Designing a minibinder against 4-hydroxybenzoyl-CoA thioesterase

Our target was a bacterial enzyme, 4-hydroxybenzoyl-CoA thioesterase. The site was a patch of strands and loops where charged side chains mixed with a few hydrophobic ones. All the structures and binding outcomes here were computed rather than measured.

The target sequence was: MKEFTTTIKVRSYECDIYGHVNNAVYLQYCEAARVEFLETMGYDLQKLKELNILLPIVRIEIDYKRPLFMNELIEVTVKWTGRRKSSAYFEQQIRKLPDGELAAKAKVTWVCTDLKGRPQPIPHLLLDAVKKHFGPVPEQFD

The starting binder, 87 residues long, was: GEKNYTDAEMLIIYKKLKKALAESKNGEGKKIFEFLQEAKTAKEARKGIKLIKKNKKKLSKDEYKNLLIFARFRLKRAKRREAAAAQ

Computed backbone of the complex, before any changes:
């Protein structure tokens, strides 16, 4: 499974008065990366909504390793590490450039639902798109 | 002596290293790389350098060269942070 990456420059308005990126903003960097990951495969959230597909996040676990500061160049990763019928498991990292020093690690769980929030199987169109661009997603069983 | 790498030069080294690790068949270089990415102290970075040298035969020429450059860069940064924290 290939890893998607994107580069972000930390902006002043993302930092507190002490010059550190607020903890909640790390999750926003992770979300931006997940949106870009979908775009690489030819989808965006509006297009998925038109197909009766929502991708709500139901759990995020994040370990903060190092502070981030204004004007730092960071890379944010997305790796689809596993799935069940309706559930998807991502691992994401935030790394400081130029040397890729680890700033945070996250595990993200999302569920494929219809527009009414009812769980549905992950559509083959998404599984086929990810397979084409990044490789097959391992299916997990209890 | 050891060369002092600029951020731009180190980014090039970082990209070369990631490519070499992706092409590796045995995974040992990737384990050392991940250890170094998580290393916070100069002591931990030095352990990484020792691991690279100990495992030279398991590493491609590009992995060995670029891991050493990467590890020494990480060591210098850790030393600067530790010196600043001691003030």
């Amino acid at each position: 499974m290939k890893e998607f990456t994107t580069t972000i420059k930390v902006r002043s308005y993302e930092c507190d008065i002490y010059g550190h990126v607020n903890n909640a903003v790390y999750l926003q960097y992770c979300e931006a990366a997940r949106v870009e990951f979908l775009e690489t495969m030819g989808y965006d959230l509006q297009k998925l909504k038109e197909l009766n597909i929502l991708l709500p996040i139901v759990r995020i676990e994040i370990d903060y390793k190092r502070p981030l500061f204004m004007n730092e160049l960071i890379e944010v990763t997305v790796k689809w590490t596993g799935r069940r019928k309706s559930s998807a498991y991502f691992e994401q990292q935030i790394r400081k450039l130029p040397d890729g020093e680890l700033a945070a690690k996250a595990k993200v769980t999302w569920v494929c639902t219809d527009l009414k929030g009812r769980p549905q199987p992950i559509p083959h169109l998404l599984l086929d798109a990810v397979k084409k661009h990044f490789g097959p997603v391992p299916e997990q069983f209890d | 002596g050891e060369k002092n790498y600029t951020d731009a030069e180190m980014l090039i080294i970082y990209k070369k290293l990631k490519k070499a690790l992706a092409e590796s068949k045995n995974g040992e270089g990737k384990k050392i790389f991940e250890f170094l990415q998580e290393a916070k102290t100069a002591k931990e970075a030095r352990k990484g350098i020792k691991l690279i040298k100990k495992n030279k035969k398991k590493l491609s020429k590009d992995e060995y060269k670029n891991l050493l450059i990467f590890a020494r860069f990480r060591l210098k940064r850790a030393k600067r942070r530790e010196a600043a924290a001691a003030q």

In the starting model, binder helices 1 and 4 met the target's Leu97–Pro98–Asp99 loop and its strand residues Glu75 and Glu101. Helix 2 and the following loop lay against target Leu102 and Arg66. At each step, a script changed the best design so far, which I'll call the template.

1. Variant p.Glu38Arg + p.Arg81Lys had lower predicted affinity than the template. Binder Glu38, on helix 2, had formed a salt bridge with target Lys105, and Arg81, on helix 4, another with target Glu101. The variant could not be placed reliably. Charge reversal at 38 was a plausible cause, but neither change was tried alone.

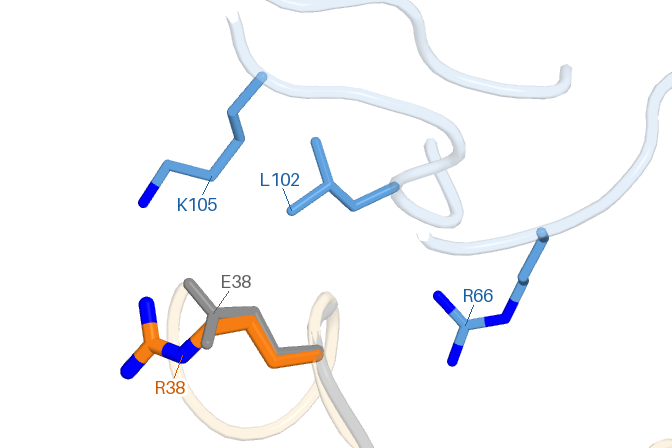
The p.Glu38Arg change is overlaid on the earlier pose, with the old side chain gray, the new one orange, and target Arg66, Leu102 and Lys105 blue. Each close-up shows one of several predicted models, with close polar atoms joined by dashes; the text goes by what most predictions agree on, which may be fewer bonds.

2. Relative to the template, p.Tyr14Gln + p.Arg77His made a poorer predicted binder. On helix 1, Tyr14 had hydrogen-bonded to target Glu75 and rested against Leu97, Asp99 and Gly100, while helix 4's Arg77 paired with target Asp99. No dependable pose emerged, perhaps because both a broad ring and a positive charge were gone.

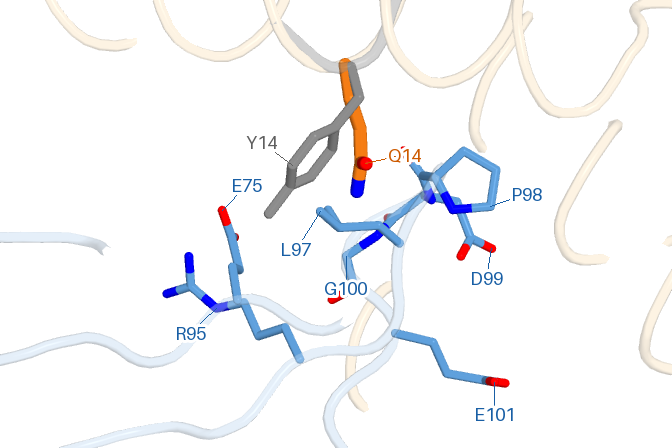
Here p.Tyr14Gln is overlaid on the earlier pose beside target Glu75, Leu97 and Asp99.

3. We scored p.Lys18Ala + p.Arg77Trp, and the computed verdict was a loss. Lys18, on binder helix 1, had paired with target Glu75, as Arg77 had with target Asp99. Neither replacement could form a salt bridge, which may explain why the binder's placement became uncertain.

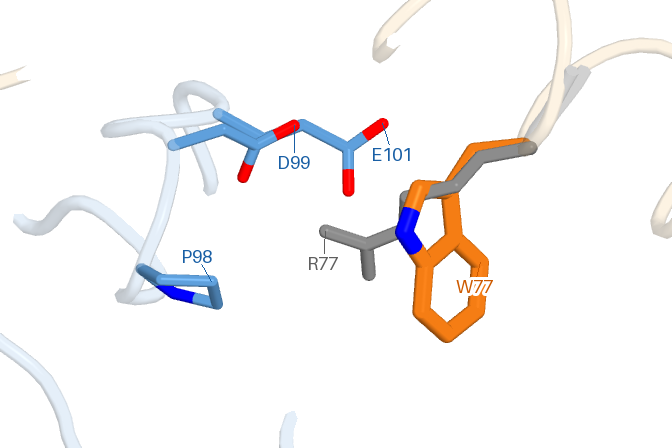
The p.Arg77Trp change is superimposed on the earlier pose near target Pro98, Asp99 and Glu101.

4. We looked at p.Leu11Met + p.Arg77Trp, and the prediction was reduced binding. Leu11, on binder helix 1, had nestled against target Leu97 and Pro98. Methionine stayed hydrophobic, while tryptophan again removed a charge facing target Asp99. Without a trustworthy pose or a single-change variant, their effects could not be separated.

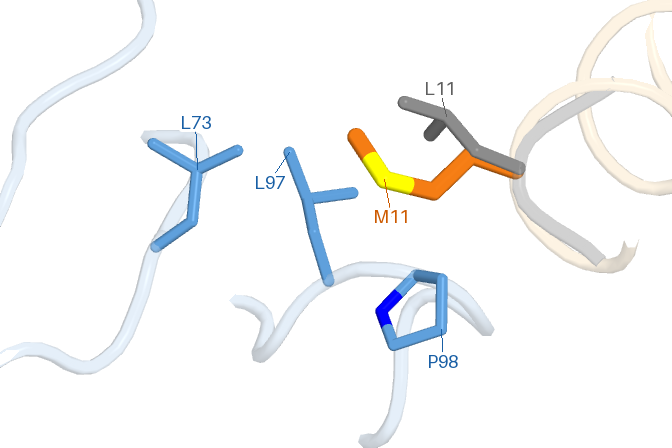
Here p.Leu11Met is laid onto the earlier pose beside target Leu73, Leu97 and Pro98.

5. Variant p.Lys15Glu had higher predicted affinity and became the template. Lys15, on binder helix 1, had made no lasting contact, and the new glutamate sat near target Glu75, a like charge, so its own contacts did not explain the gain. Elsewhere, binder Tyr14 acquired a hydrogen bond to target Arg95, while binder Gln37 stopped leaning on that arginine. The benefit may have been indirect.

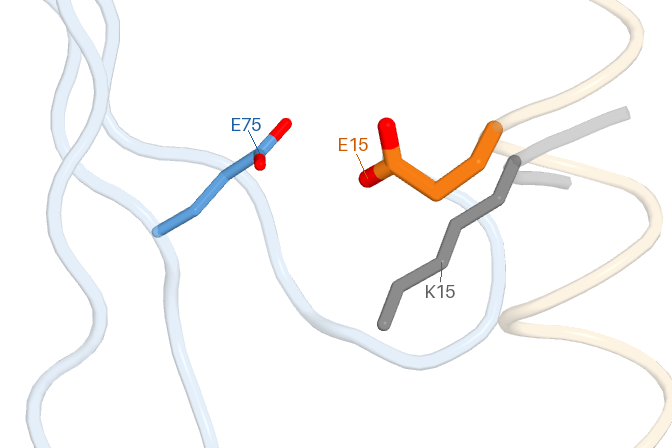
The p.Lys15Glu change is shown with target Glu75.

6. Relative to the template, p.Leu11Asp + p.Tyr14Lys made a far poorer predicted binder. Both original side chains had covered target Leu97, and the tyrosine had hydrogen-bonded to target Glu75 and Arg95. The variant found no convincing pose. Burying charges against a nonpolar surface is costly, and that probably mattered here.

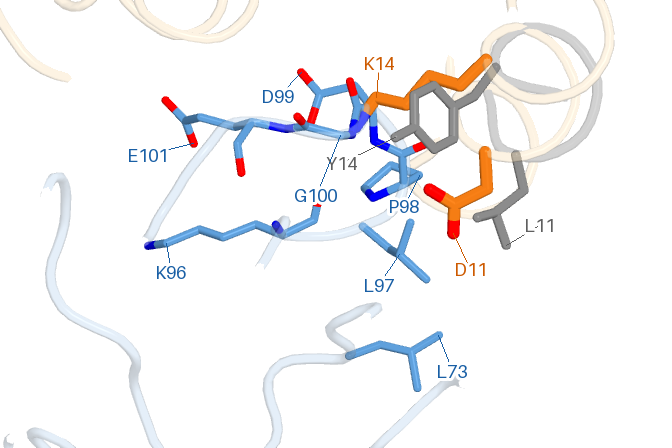
Here p.Leu11Asp + p.Tyr14Lys is overlaid on the earlier pose near target Leu97, Pro98 and Asp99.

7. We scored p.Asp7Glu + p.Phe73Tyr, and the computed verdict was a loss. Position 7, on binder helix 1, touched target Pro98 with either acid. On helix 4, Tyr73 kept phenylalanine's contact with target Asp99 and also reached Pro98. These contacts offered no explanation for the decline.

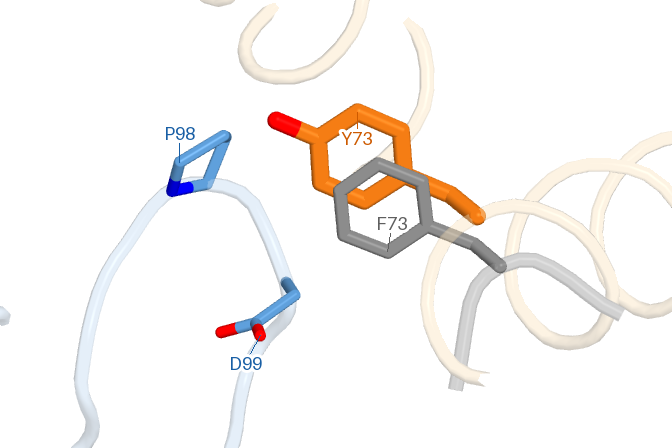
The p.Phe73Tyr change appears beside target Pro98 and Asp99.

8. We looked at p.Phe73Tyr alone, and the prediction was reduced binding. One added hydroxyl, on the ring that had lain against target Asp99, was enough to hurt. It may have been awkward to bury, though the pose was too uncertain to tell.

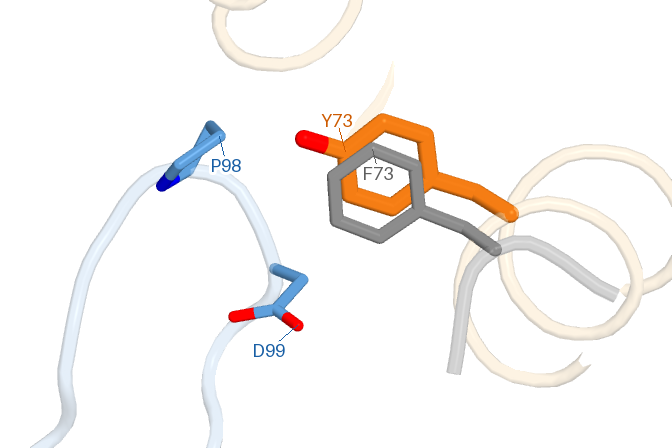
This view shows p.Phe73Tyr with target Pro98 and Asp99.

9. Variant p.Lys40Arg + p.Phe70His had higher predicted affinity, and both changes were carried forward. In the binder loop, Arg40 kept lysine's hydrogen bond to the backbone of target Lys65, despite lying near the positive target Arg66. On helix 4, His70 preserved the packing against target Asp99 and added a hydrogen bond to its backbone. Binder Tyr14 also reached target Pro98, although binder Arg74 lost its packing on Asp99 and binder Arg81 its bridge to Glu101. The new hydrogen bond was an attractive explanation, but this step did not isolate it.

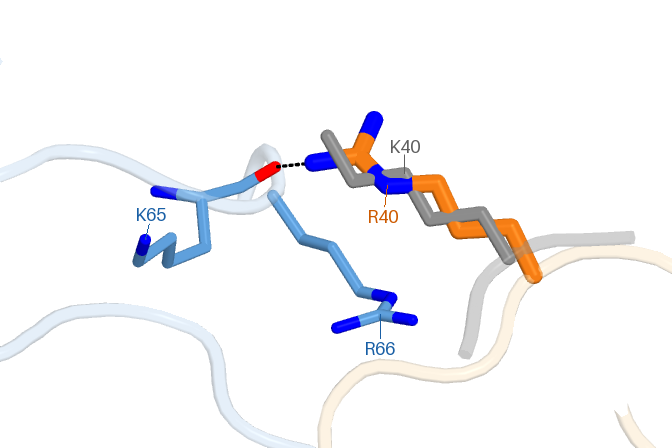
The p.Lys40Arg change is shown with target Lys65 and Arg66.

10. Relative to the template, p.Leu11Lys + p.Arg40Trp made a poorer predicted binder. Binder Lys11 still lay against target Leu97 and Pro98. Binder Trp40 rested on target Arg66 but gave up the hydrogen bond to Lys65, and the backbones of binder Gln37 and Ala39 lost theirs to Arg66. Bulk apparently could not replace those bonds, though the charge at 11 may also have contributed.

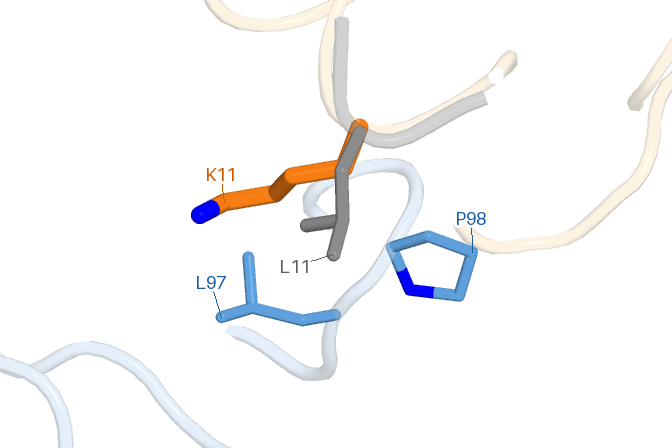
The p.Leu11Lys change appears beside target Leu97 and Pro98.

11. We scored p.Leu11His + p.Tyr14Gln, and the computed verdict was a large loss. The original pair had covered target Leu97 and Pro98, and the variant had no reliable placement. As in step 6, more polar replacements probably spoiled that packing, this time without needing a full charge.

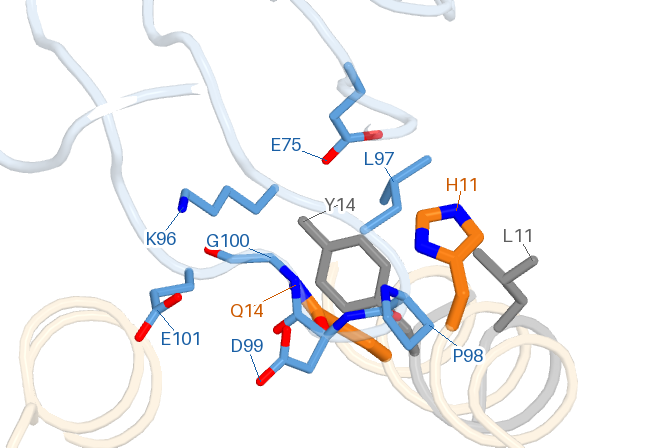
Here p.Leu11His + p.Tyr14Gln is superimposed on the earlier pose near target Glu75, Leu97 and Pro98.

12. We looked at p.Gln37Leu + p.Glu38Tyr, and the prediction was greatly reduced binding. On binder helix 2, Gln37 had hydrogen-bonded to target Arg66, Gly100 and Leu102, partly through its backbone, whereas leucine merely leaned on target Arg95. Binder Tyr38 still touched Leu102 but lacked glutamate's salt bridge to target Lys65, and binder Arg40 lost its bond to that lysine too. A restored bridge from binder Arg81 to target Glu101 seemingly could not offset the broken network.

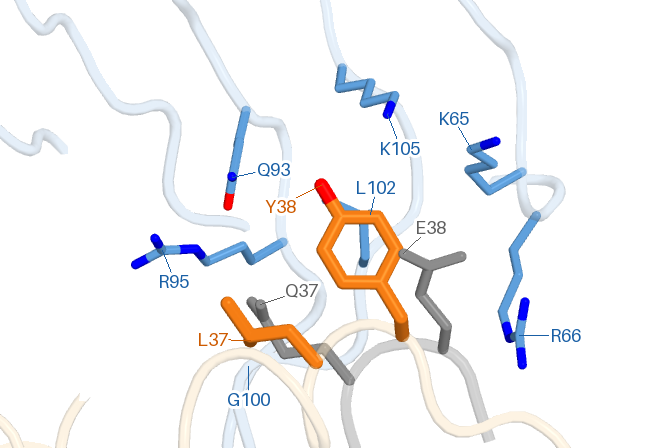
This view shows p.Gln37Leu + p.Glu38Tyr with target Lys65, Arg66, Arg95, Gly100 and Leu102.

13. Variant p.Leu11Val + p.Ala39Glu had much lower predicted affinity than the template. The shorter valine reached target Pro98 but no longer Leu97. In the binder loop, Ala39 had made a backbone hydrogen bond to target Arg66, which glutamate only grazed. Binder Tyr14, Arg40 and Arg74 also lost contacts, suggesting a disturbance across the interface.

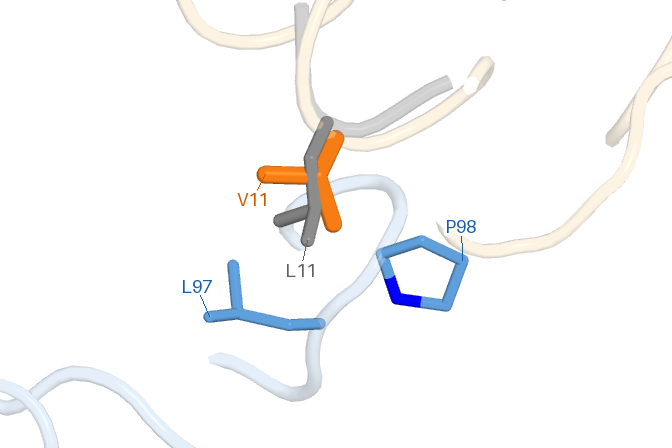
The p.Leu11Val change is shown with target Leu97 and Pro98.

14. Relative to the template, p.His70Ala made a far poorer predicted binder. Histidine had both touched target Asp99 and hydrogen-bonded to its backbone, and with only a methyl group left, the binder could not be positioned confidently. This single change showed that the side chain mattered, without separating packing from hydrogen bonding.

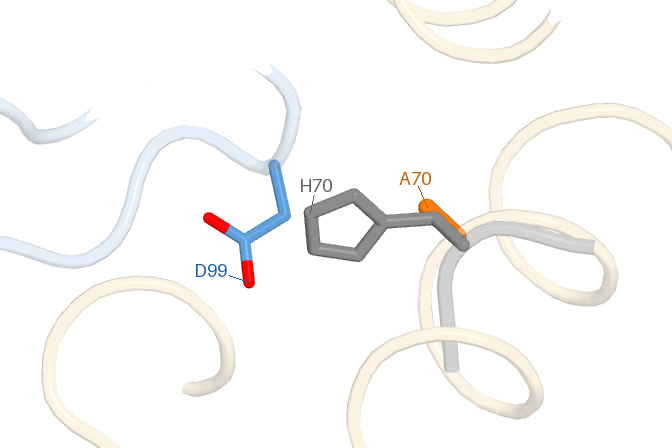
The p.His70Ala change appears beside target Asp99.

15. We scored p.Asp7Glu + p.Lys18Asn, and the computed verdict was a large loss. Binder Asp7 had touched target Pro98, and binder Lys18 had bridged to target Glu75 despite the nearby Arg95. No clear pose emerged. A short, neutral asparagine would forfeit that bridge, echoing step 3, although the longer acid at 7 remained a suspect too.

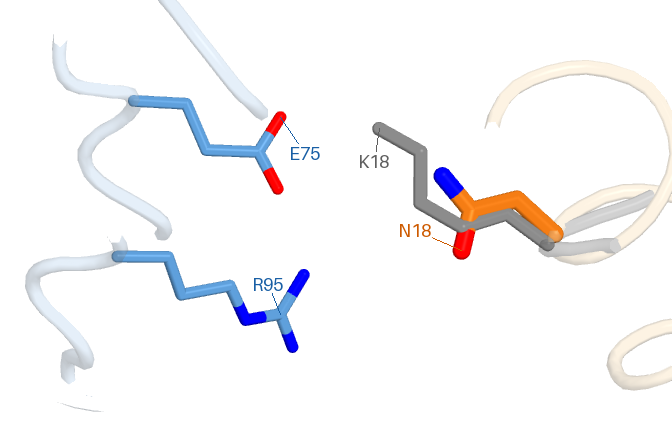
Here p.Lys18Asn is laid onto the earlier pose beside target Glu75 and Arg95.

16. We looked at p.His70Asn + p.Arg81Asn, and the prediction was enhanced binding, so this became the template. Binder Asn70 kept the hydrogen bond to the backbone of target Asp99 without histidine's packing, suggesting that the bond was the useful part. Binder Arg81 had only brushed target Glu101, and Asn81 made no lasting contact, but binder Arg77 now lay against Glu101 and formed a salt bridge with it. Either change could have driven the gain.

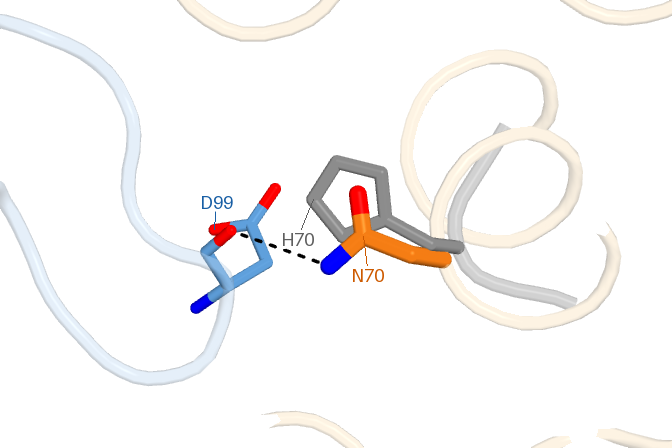
The p.His70Asn change is shown with target Asp99.

17. Variant p.Met10Tyr + p.Arg74Tyr had much lower predicted affinity than the template. On binder helix 1, Met10 had touched target Pro98 and Asp99, whereas tyrosine touched only Pro98. On helix 4, Tyr74 hydrogen-bonded to target Asp99 and Glu101 but lacked arginine's salt bridge to Asp99. Binder Gln37 also lost a hydrogen bond to target Gln93. This acidic patch may have preferred a positive partner, though neither change was isolated.

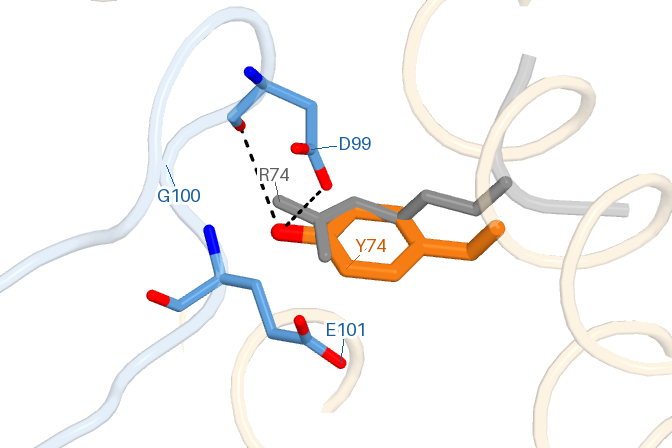
The p.Arg74Tyr change appears beside target Asp99, Gly100 and Glu101.

The best design came from step 16 and carried p.Lys15Glu + p.Lys40Arg + p.Phe70Asn + p.Arg81Asn. It was predicted to bind far better than the start, with a confidently modelled interface.

Its sequence was: GEKNYTDAEMLIIYEKLKKALAESKNGEGKKIFEFLQEARTAKEARKGIKLIKKNKKKLSKDEYKNLLINARFRLKRAKRNEAAAAQ

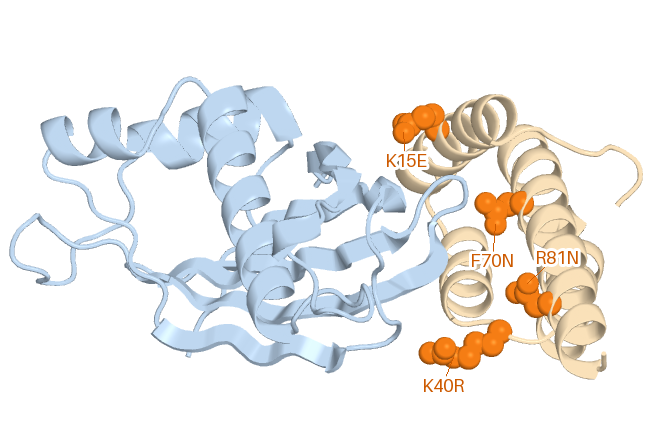
The whole final complex shows the target in pale blue and the binder in pale orange, with side chains that differ from the start as orange spheres.

So what did this target want? The predictions favored a binder that gripped the Leu97–Pro98–Asp99 loop with nonpolar and aromatic side chains: Met10, Leu11, Tyr14 and Phe73. They favored a hydrogen-bonding side chain at binder position 70 for the backbone of target Asp99, arginines at 74 and 77 facing target Asp99 and Glu101, and Lys18 facing target Glu75. Binder Gln37 through Arg40 supplied a largely polar network to target Lys65, Arg66, Gly100 and Leu102. Glutamate at binder position 15 was also favored, for unclear reasons.

The predictions argued against polar replacements at binder positions 11 and 14, removing the positive charges at 18, 74 or 77, putting bulky hydrophobic residues at 37, 38 or 40, trimming 70 to alanine, and adding a hydroxyl to Phe73. Only the last two warnings rested on single changes, and the others were inferred from pairs.